The target is a putative acyl-CoA-binding protein from Polistes: MSLDEKFTKASEDVKKLSYKPSNACLLELYSLYKQATVGDCDTGKPNILEFEKKAKWEAWNKIKGMSQDEAKEKYITKANELMKLDEKNDS

The starting binder is a nanobody, numbered sequentially along its chain: QVQLQESGGGLVQAGGSLRLSCKASGILSGIYAMTWYRQAPGKERELVALIDSDGATDTVDSVKGRFTISRDNVQNTVYLEMNNLKPEDTAVYYCNAFDAKTFVNYWGQGTQVTVSS

The predicted pose of the binder on its target:
Amino acid sequence: MSLDEKFTKASEDVKKLSYKPSNACLLELYSLYKQATVGDCDTGKPNILEFEKKAKWEAWNKIKGMSQDEAKEKYITKANELMKLDEKNDS
Amino acid sequence: QVQLQESGGGLVQAGGSLRLSCKASGILSGIYAMTWYRQAPGKERELVALIDSDGATDTVDSVKGRFTISRDNVQNTVYLEMNNLKPEDTAVYYCNAFDAKTFVNYWGQGTQVTVSS
Repeated sequence: MSLDEKFTKASEDVKKLSYKPSNACLLELYSLYKQATVGDCDTGKPNILEFEKKAKWEAWNKIKGMSQDEAKEKYITKANELMKLDEKNDS
Repeated sequence: QVQLQESGGGLVQAGGSLRLSCKASGILSGIYAMTWYRQAPGKERELVALIDSDGATDTVDSVKGRFTISRDNVQNTVYLEMNNLKPEDTAVYYCNAFDAKTFVNYWGQGTQVTVSS
């Protein structure tokens, strides 16, 4: 499978986990997903009243300079770790 | 774990003032922002005012100029000063704390504010 196909599969598989990952894991996946699909953060800082969006934006902005391919690879690695935990916990 | 305790609600005539307090306790190191929300009967809960960990504040347009949010870092208490109250401000007011490390929202029990004409 190509990197793009592996990335797409990983993003779909994470939605099917039988447990909810920690919010820290979800935030990491979010930032890597945005870096992988959009690249460097290119949007303005959200309004202070949108505090959850602002926190997500900061996580994405913090990884500026990571290539889209590197972000895809890191996303796949993190997603696979979560799926391995799901296999152990489903028994 | 964060615990929030609101106080200062009550009945007030239109044009009057109230100050709400929200005392925070527990592990506060991850708190990114503290906010006041309100919910009127039959309506969705809405954000009213926010103060972030740097002390920056903002309020929604419907209360701008009338409500002020502030914080006492020694007492770990956030205040909502409400002036020139109107009947449409009648609601249960909720304190919220958002932890950006865990992405968890903590809520208080709410305090009723009733503004009579």

The site on the target comprises helical residues Asn23, Ala24, Leu27, Phe51, Glu52, Lys54, Ala55 and Lys56, plus loop residues Ile48 and Leu49. All structures and binding outcomes here are computed, not measured. Each variant is compared with the reference, the best design so far.

Are the binder mutations threonine 35 to glycine, leucine 50 to isoleucine and valine 104 to leucine likely to strengthen binding? Thr35 in CDR1 grazes the target's Phe51, Leu50 in CDR2 rests against its Ile48, Leu49 and Phe51, and Val104 in CDR3 makes no lasting contact. No, they are probably neutral, and the reference stays. Ile50 keeps the same hydrophobic partners, while Gly35 and Leu104 have none.

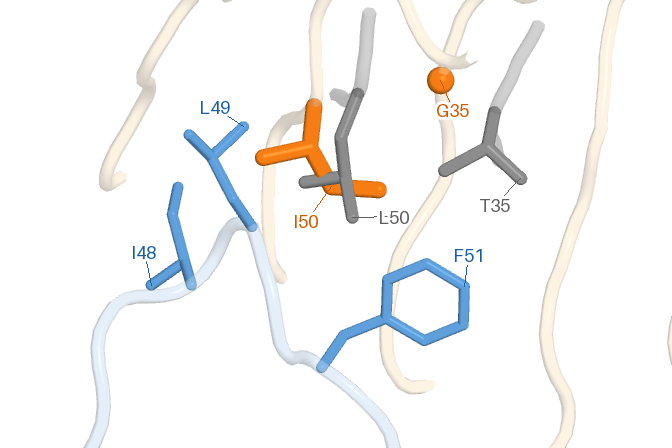
Leucine 50 to isoleucine and threonine 35 to glycine near the target's Ile48, Leu49 and Phe51, with old side chains gray, new ones orange and target residues blue. The close-ups each come from a single predicted structure, whose polar contacts are dashed; the text counts only contacts that most of the models share.

Could leucine 50 to tyrosine, against that same hydrophobic patch, give a tighter hold? No, the predicted hold is looser. The variant cannot be placed reliably, perhaps because the ring is too bulky for a space that fits leucine or isoleucine.

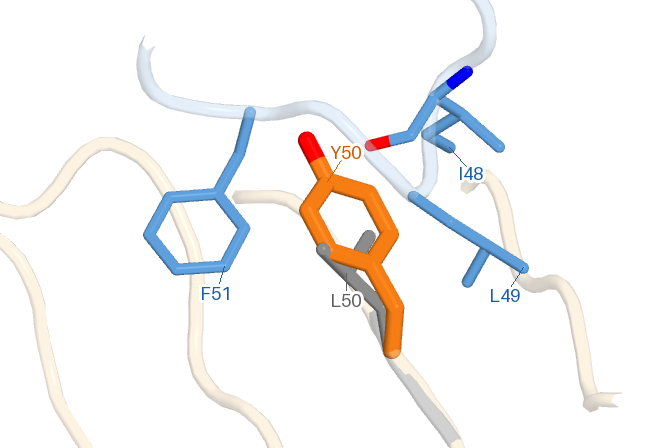
Leucine 50 to tyrosine, laid onto the reference pose, with the target's Ile48, Leu49 and Phe51.

Is phenylalanine 98 to tyrosine harmful or helpful? This CDR3 ring lies against the target's Phe51 and Glu52. Harmful, the prediction suggests, and the binding position becomes uncertain. The added hydroxyl may lack room or a hydrogen-bond partner.

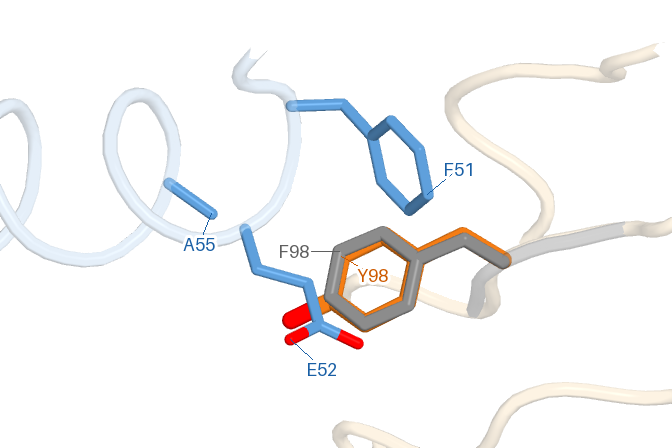
Phenylalanine 98 to tyrosine, laid onto the reference pose, with the target's Phe51, Glu52 and Ala55.

What does phenylalanine 103 to valine do to binding strength? This CDR3 residue reaches the target's Asn23, Leu27, Glu52, Ala55 and Lys56. Predicted strength decreases, and no dependable pose emerges. Valine is hydrophobic but presumably too short to span that surface.

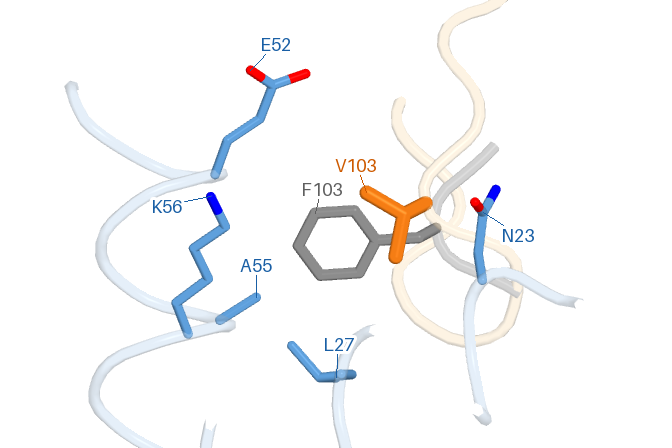
Phenylalanine 103 to valine, with the target's Asn23, Leu27, Glu52, Ala55 and Lys56.

Is aspartate 58 to glycine likely to strengthen binding? Asp58 in CDR2 sits against the target's Ile48 and Leu49. Yes, likely, and this becomes the reference. Gly58 only brushes those residues, the binder's Leu50 loses Leu49, and its Asp52 stops resting on Ile48. Removing a charge beside hydrophobic groups might help, but the contacts alone do not explain the gain.

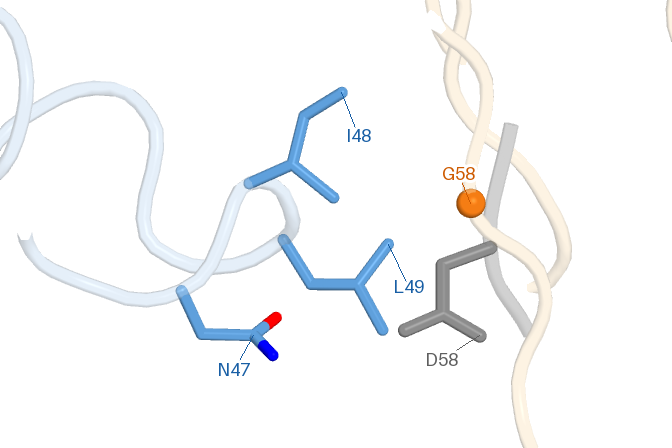
Aspartate 58 to glycine, with the target's Asn47, Ile48 and Leu49.

Could tyrosine 32 to phenylalanine with lysine 101 to phenylalanine tighten the hold? Tyr32 in CDR1 touches the target's Phe51, Lys54, Ala55 and Glu58, hydrogen bonding to the last. Lys101 in CDR3 shares a backbone hydrogen bond with the target's Ala24. No, the modelled hold is far looser, with no trustworthy pose. A hydroxyl and a positive charge vanish together, so neither mutation can be singled out.

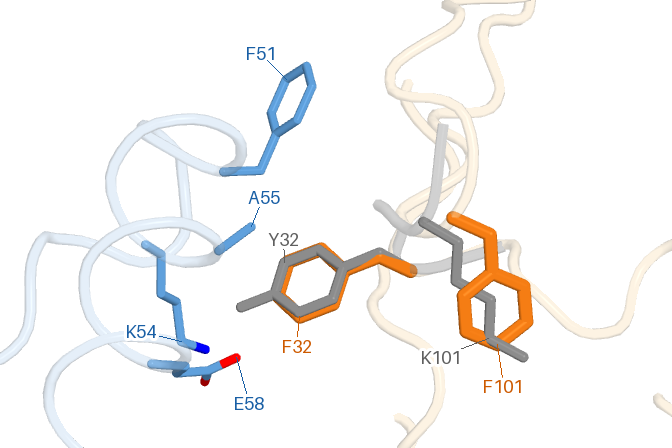
Tyrosine 32 and lysine 101 to phenylalanine, laid onto the reference pose, with the target's Phe51, Lys54, Ala55 and Glu58.

Is threonine 102 to glutamate harmful or helpful? Thr102 in CDR3 makes a backbone hydrogen bond to the target's Asn23. Helpful, by the prediction, and the mutation is carried forward. Glu102 merely skims Asn23, so its contacts leave the benefit unexplained.

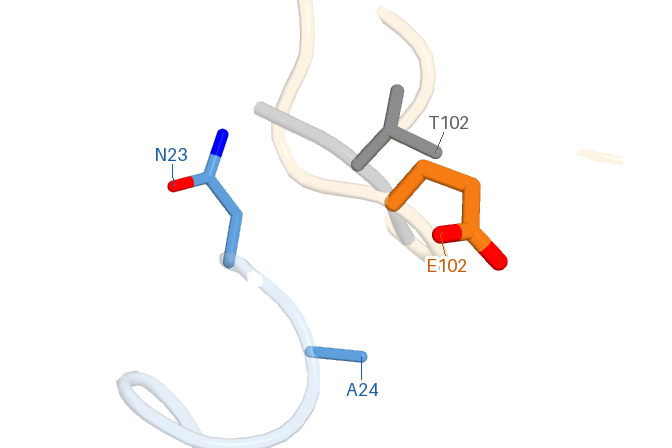
Threonine 102 to glutamate, with the target's Asn23 and Ala24.

How do leucine 50 to phenylalanine and glutamate 102 to glycine affect binding strength? Leu50 now meets the target's Ile48 and Phe51, while Glu102 skims Asn23. Predicted strength falls sharply, and the pose is unresolved. A ring at 50 may crowd the patch, as suspected for tyrosine, though glycine could also loosen CDR3.

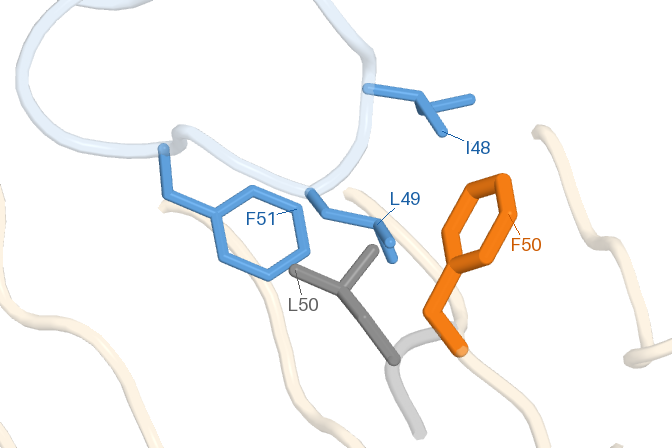
Leucine 50 to phenylalanine, with the target's Ile48, Leu49 and Phe51.

Are tyrosine 32 to isoleucine and leucine 50 to isoleucine likely to strengthen binding? Tyr32 still has its broad contact and its hydrogen bond to the target's Glu58, and Leu50 meets Ile48 and Phe51. No, they probably weaken it. Ile32 only grazes Phe51 and Ala55, and the binder's Leu47 loses Leu49, although Phe103 gains contact with Ala55. Ile50 keeps its partners and was tolerated earlier, making Ile32 the likelier cause.

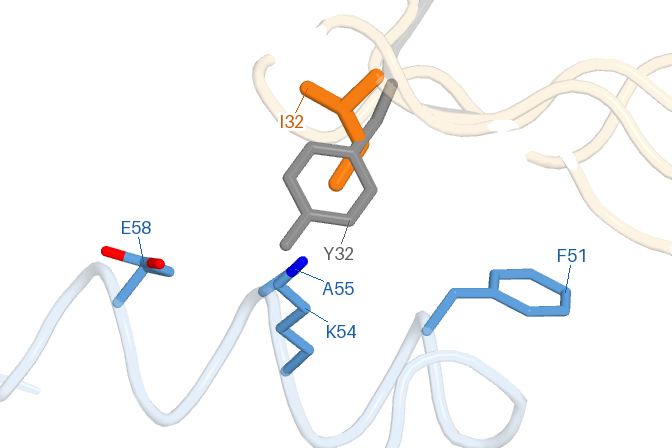
Tyrosine 32 to isoleucine, with the target's Phe51, Lys54, Ala55 and Glu58.

Could threonine 57 to phenylalanine give a tighter hold? Thr57 in CDR2 lightly touches the target's Ile48. No, the predicted hold stays similar, and the reference is unchanged. The ring makes equally faint contact, so its extra surface seems to go unused.

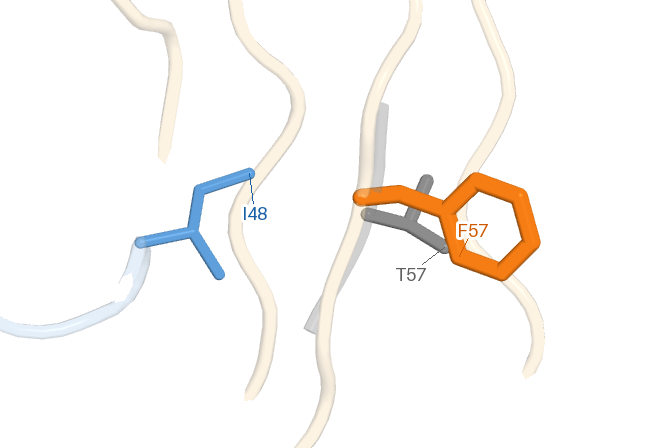
Threonine 57 to phenylalanine, with the target's Ile48.

Is leucine 50 to phenylalanine harmful or helpful when paired with glutamate 102 to tryptophan? Again, Leu50 lies against the target's Ile48 and Phe51, and Glu102 skims Asn23. Very harmful, the model indicates, with no reliable placement. Phe50 has now fared badly alongside both a tiny and a huge residue at 102. That points toward the ring, although both variants also give up Glu102.

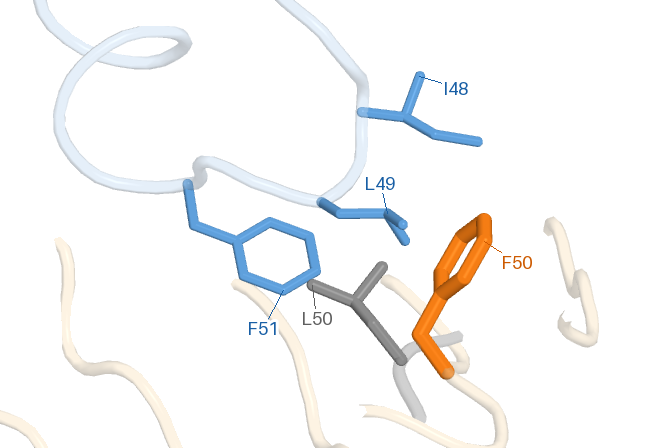
Leucine 50 to phenylalanine, with the target's Ile48, Leu49 and Phe51.

What is the impact of glycine 58 to leucine? Gly58 just brushes the target's Ile48 and Leu49. Predicted binding strength drops steeply, and the pose becomes uncertain. Leucine looks like a natural match for those neighbors, but its bulk may not fit where glycine and aspartate do.

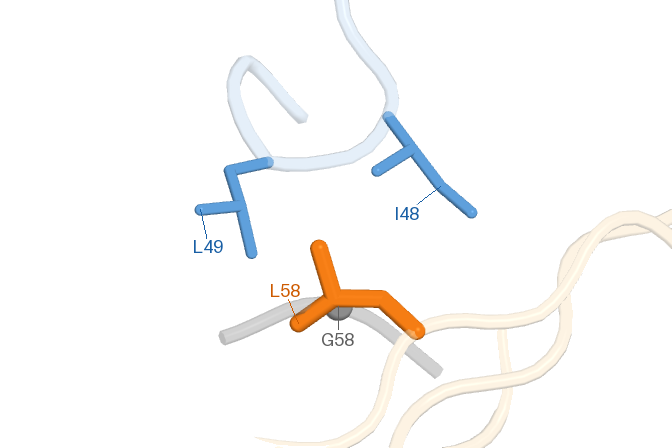
Glycine 58 to leucine, with the target's Ile48 and Leu49.

Are threonine 35 to valine, leucine 50 to isoleucine and aspartate 52 to glutamate likely to strengthen binding? Thr35 grazes the target's Phe51, Leu50 meets Ile48 and Phe51, and Asp52 in CDR2 forms a salt bridge with Lys54. Yes, likely, and all three enter the reference. Val35 settles against Phe51, Ile50 keeps its partners, and the binder's Glu52 retains the salt bridge while leaning on Ile48 and Lys54. Meanwhile, the binder's Tyr32 loses Phe51 and Lys54, and its Leu47 loses Leu49. Swapping a hydroxyl for a methyl and lengthening the acid could both improve packing, but the credit cannot be divided.

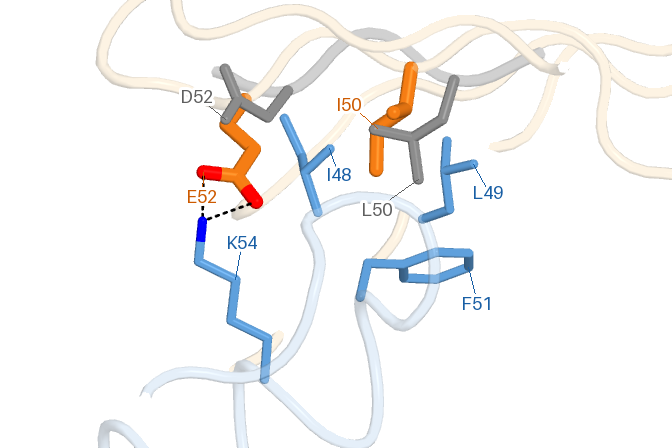
Leucine 50 to isoleucine and aspartate 52 to glutamate, with the target's Ile48, Leu49, Phe51 and Lys54.

Could tyrosine 32 to asparagine with alanine 33 to asparagine tighten the hold? Tyr32 now touches the target's Ala55 and hydrogen bonds to Glu58, while neighboring Ala33 has no persistent contact. Yes, a tighter hold is predicted, making this the reference. Asn32 leaves the interface, Asn33 lies against Phe51, and Phe103 gains contact with Ala55. The binder's Glu52 keeps its salt bridge but no longer leans on Lys54. The new packing may offset the lost tyrosine, though neither mutation is tested alone.

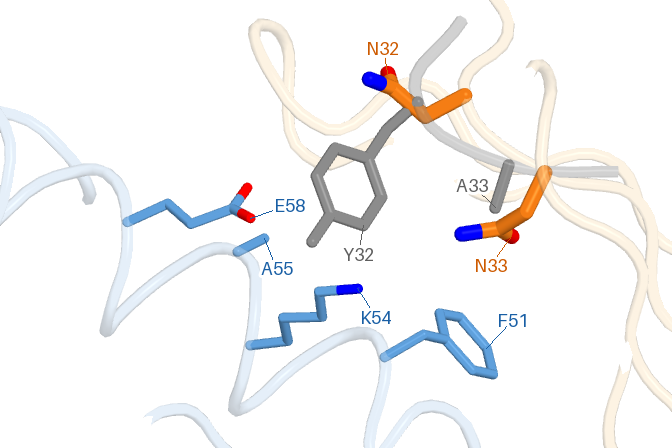
Tyrosine 32 and alanine 33 to asparagine, with the target's Phe51, Lys54, Ala55 and Glu58.

Is asparagine 33 to serine harmful or helpful? Asn33 rests against the target's Phe51. Neither, the prediction suggests, so asparagine stays. Serine hardly reaches the ring, which implies that this particular contact contributes little.

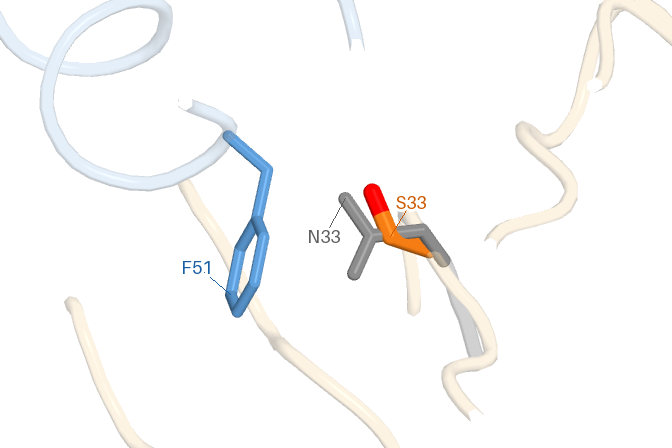
Asparagine 33 to serine, with the target's Phe51.

What does glycine 58 to aspartate, the starting residue, do to binding strength? Gly58 still brushes the target's Ile48 and Leu49. Predicted strength is about the same, and glycine is kept. Asp58 regains fuller contact with both. Glycine's earlier advantage seems to depend on the surrounding residues, so a charge here is not always costly.

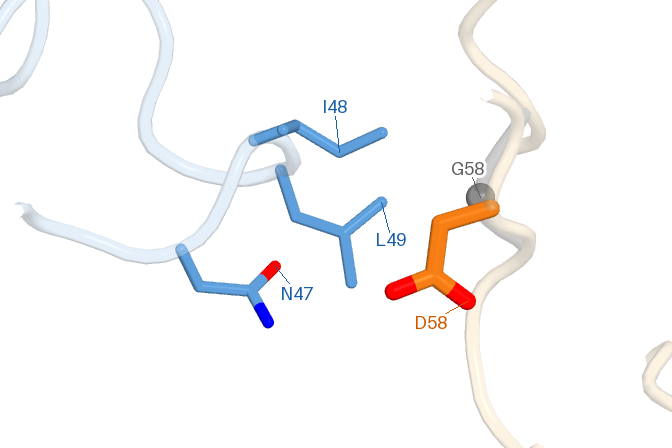
Glycine 58 to aspartate, with the target's Asn47, Ile48 and Leu49.

Are glycine 58 to leucine, lysine 101 to leucine and asparagine 105 to aspartate likely to strengthen binding? Gly58 brushes the target's Ile48 and Leu49, Lys101 grazes Ala24 and Leu27, and Asn105 in CDR3 hydrogen bonds to the target's Glu52. No, they probably weaken it greatly, and no credible pose remains. Leu58 was already damaging alone and could account for this. Asp105 might also repel the target's Glu52.

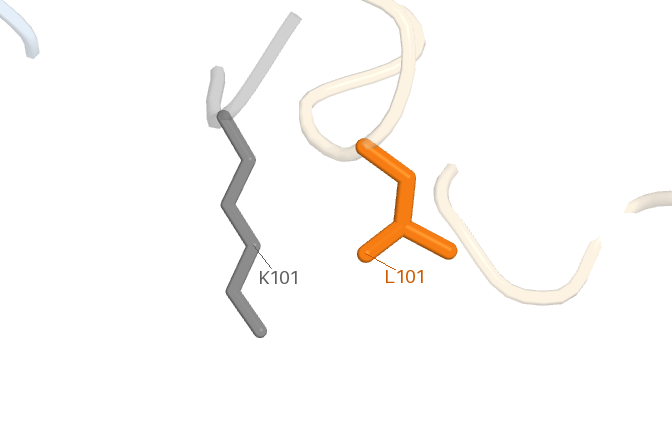
Lysine 101 to leucine, laid onto the reference pose, with no target residue close enough to draw.

Could phenylalanine 103 to aspartate give a tighter hold? Its ring touches the target's Leu27, Glu52, Ala55 and Lys56, and its backbone hydrogen bonds to Asn23. No, the predicted hold is far looser, and the binder cannot be positioned with confidence. Like valine, aspartate lacks the ring's broad surface, and it also puts a negative charge near the target's Glu52.

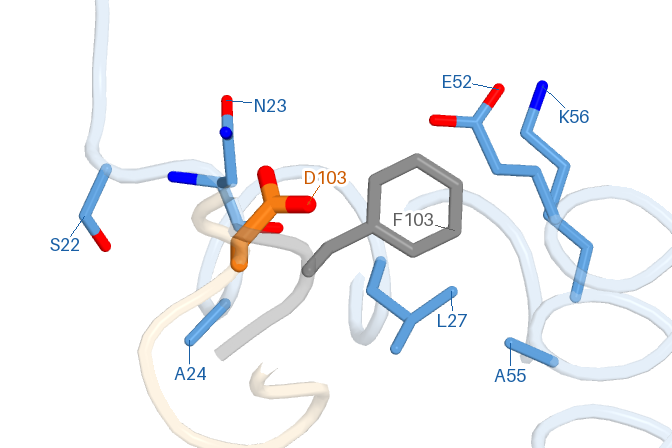
Phenylalanine 103 to aspartate, laid onto the reference pose, with the target's Asn23, Leu27, Glu52, Ala55 and Lys56 among the residues drawn.

The best design overall carries Asn32, Asn33, Val35, Ile50, Glu52, Gly58 and Glu102: QVQLQESGGGLVQAGGSLRLSCKASGILSGINNMVWYRQAPGKERELVAIIESDGATGTVDSVKGRFTISRDNVQNTVYLEMNNLKPEDTAVYYCNAFDAKEFVNYWGQGTQVTVSS

It is predicted to bind far better than the starting nanobody, with moderate confidence in the modelled interface.

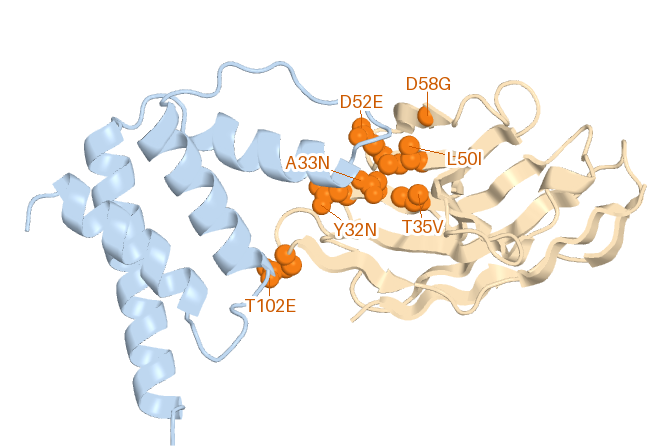
The final complex, with the target pale blue, the binder pale orange and side chains that differ from the start as orange spheres.

The predictions favor a binder that surrounds the target's Phe51, here with Asn33, Val35, Ile50, Phe98 and the framework residues Tyr37 and Leu47. They favor phenylalanine at 98 and at 103, where the ring covers the target's Leu27, Glu52, Ala55 and Lys56, and leucine or isoleucine at 50, beside Ile48. The best design also keeps an acid at 52 paired with the target's Lys54, and Asn105 bonded to the target's Glu52, though neither is tested alone. Glutamate is preferred over threonine at 102, for unclear reasons, while 33 accepts asparagine or serine and 58 accepts glycine or aspartate. The choices to avoid, on these predictions, are aromatic rings at 50, tyrosine at 98, leucine at 58 and small replacements for Phe103.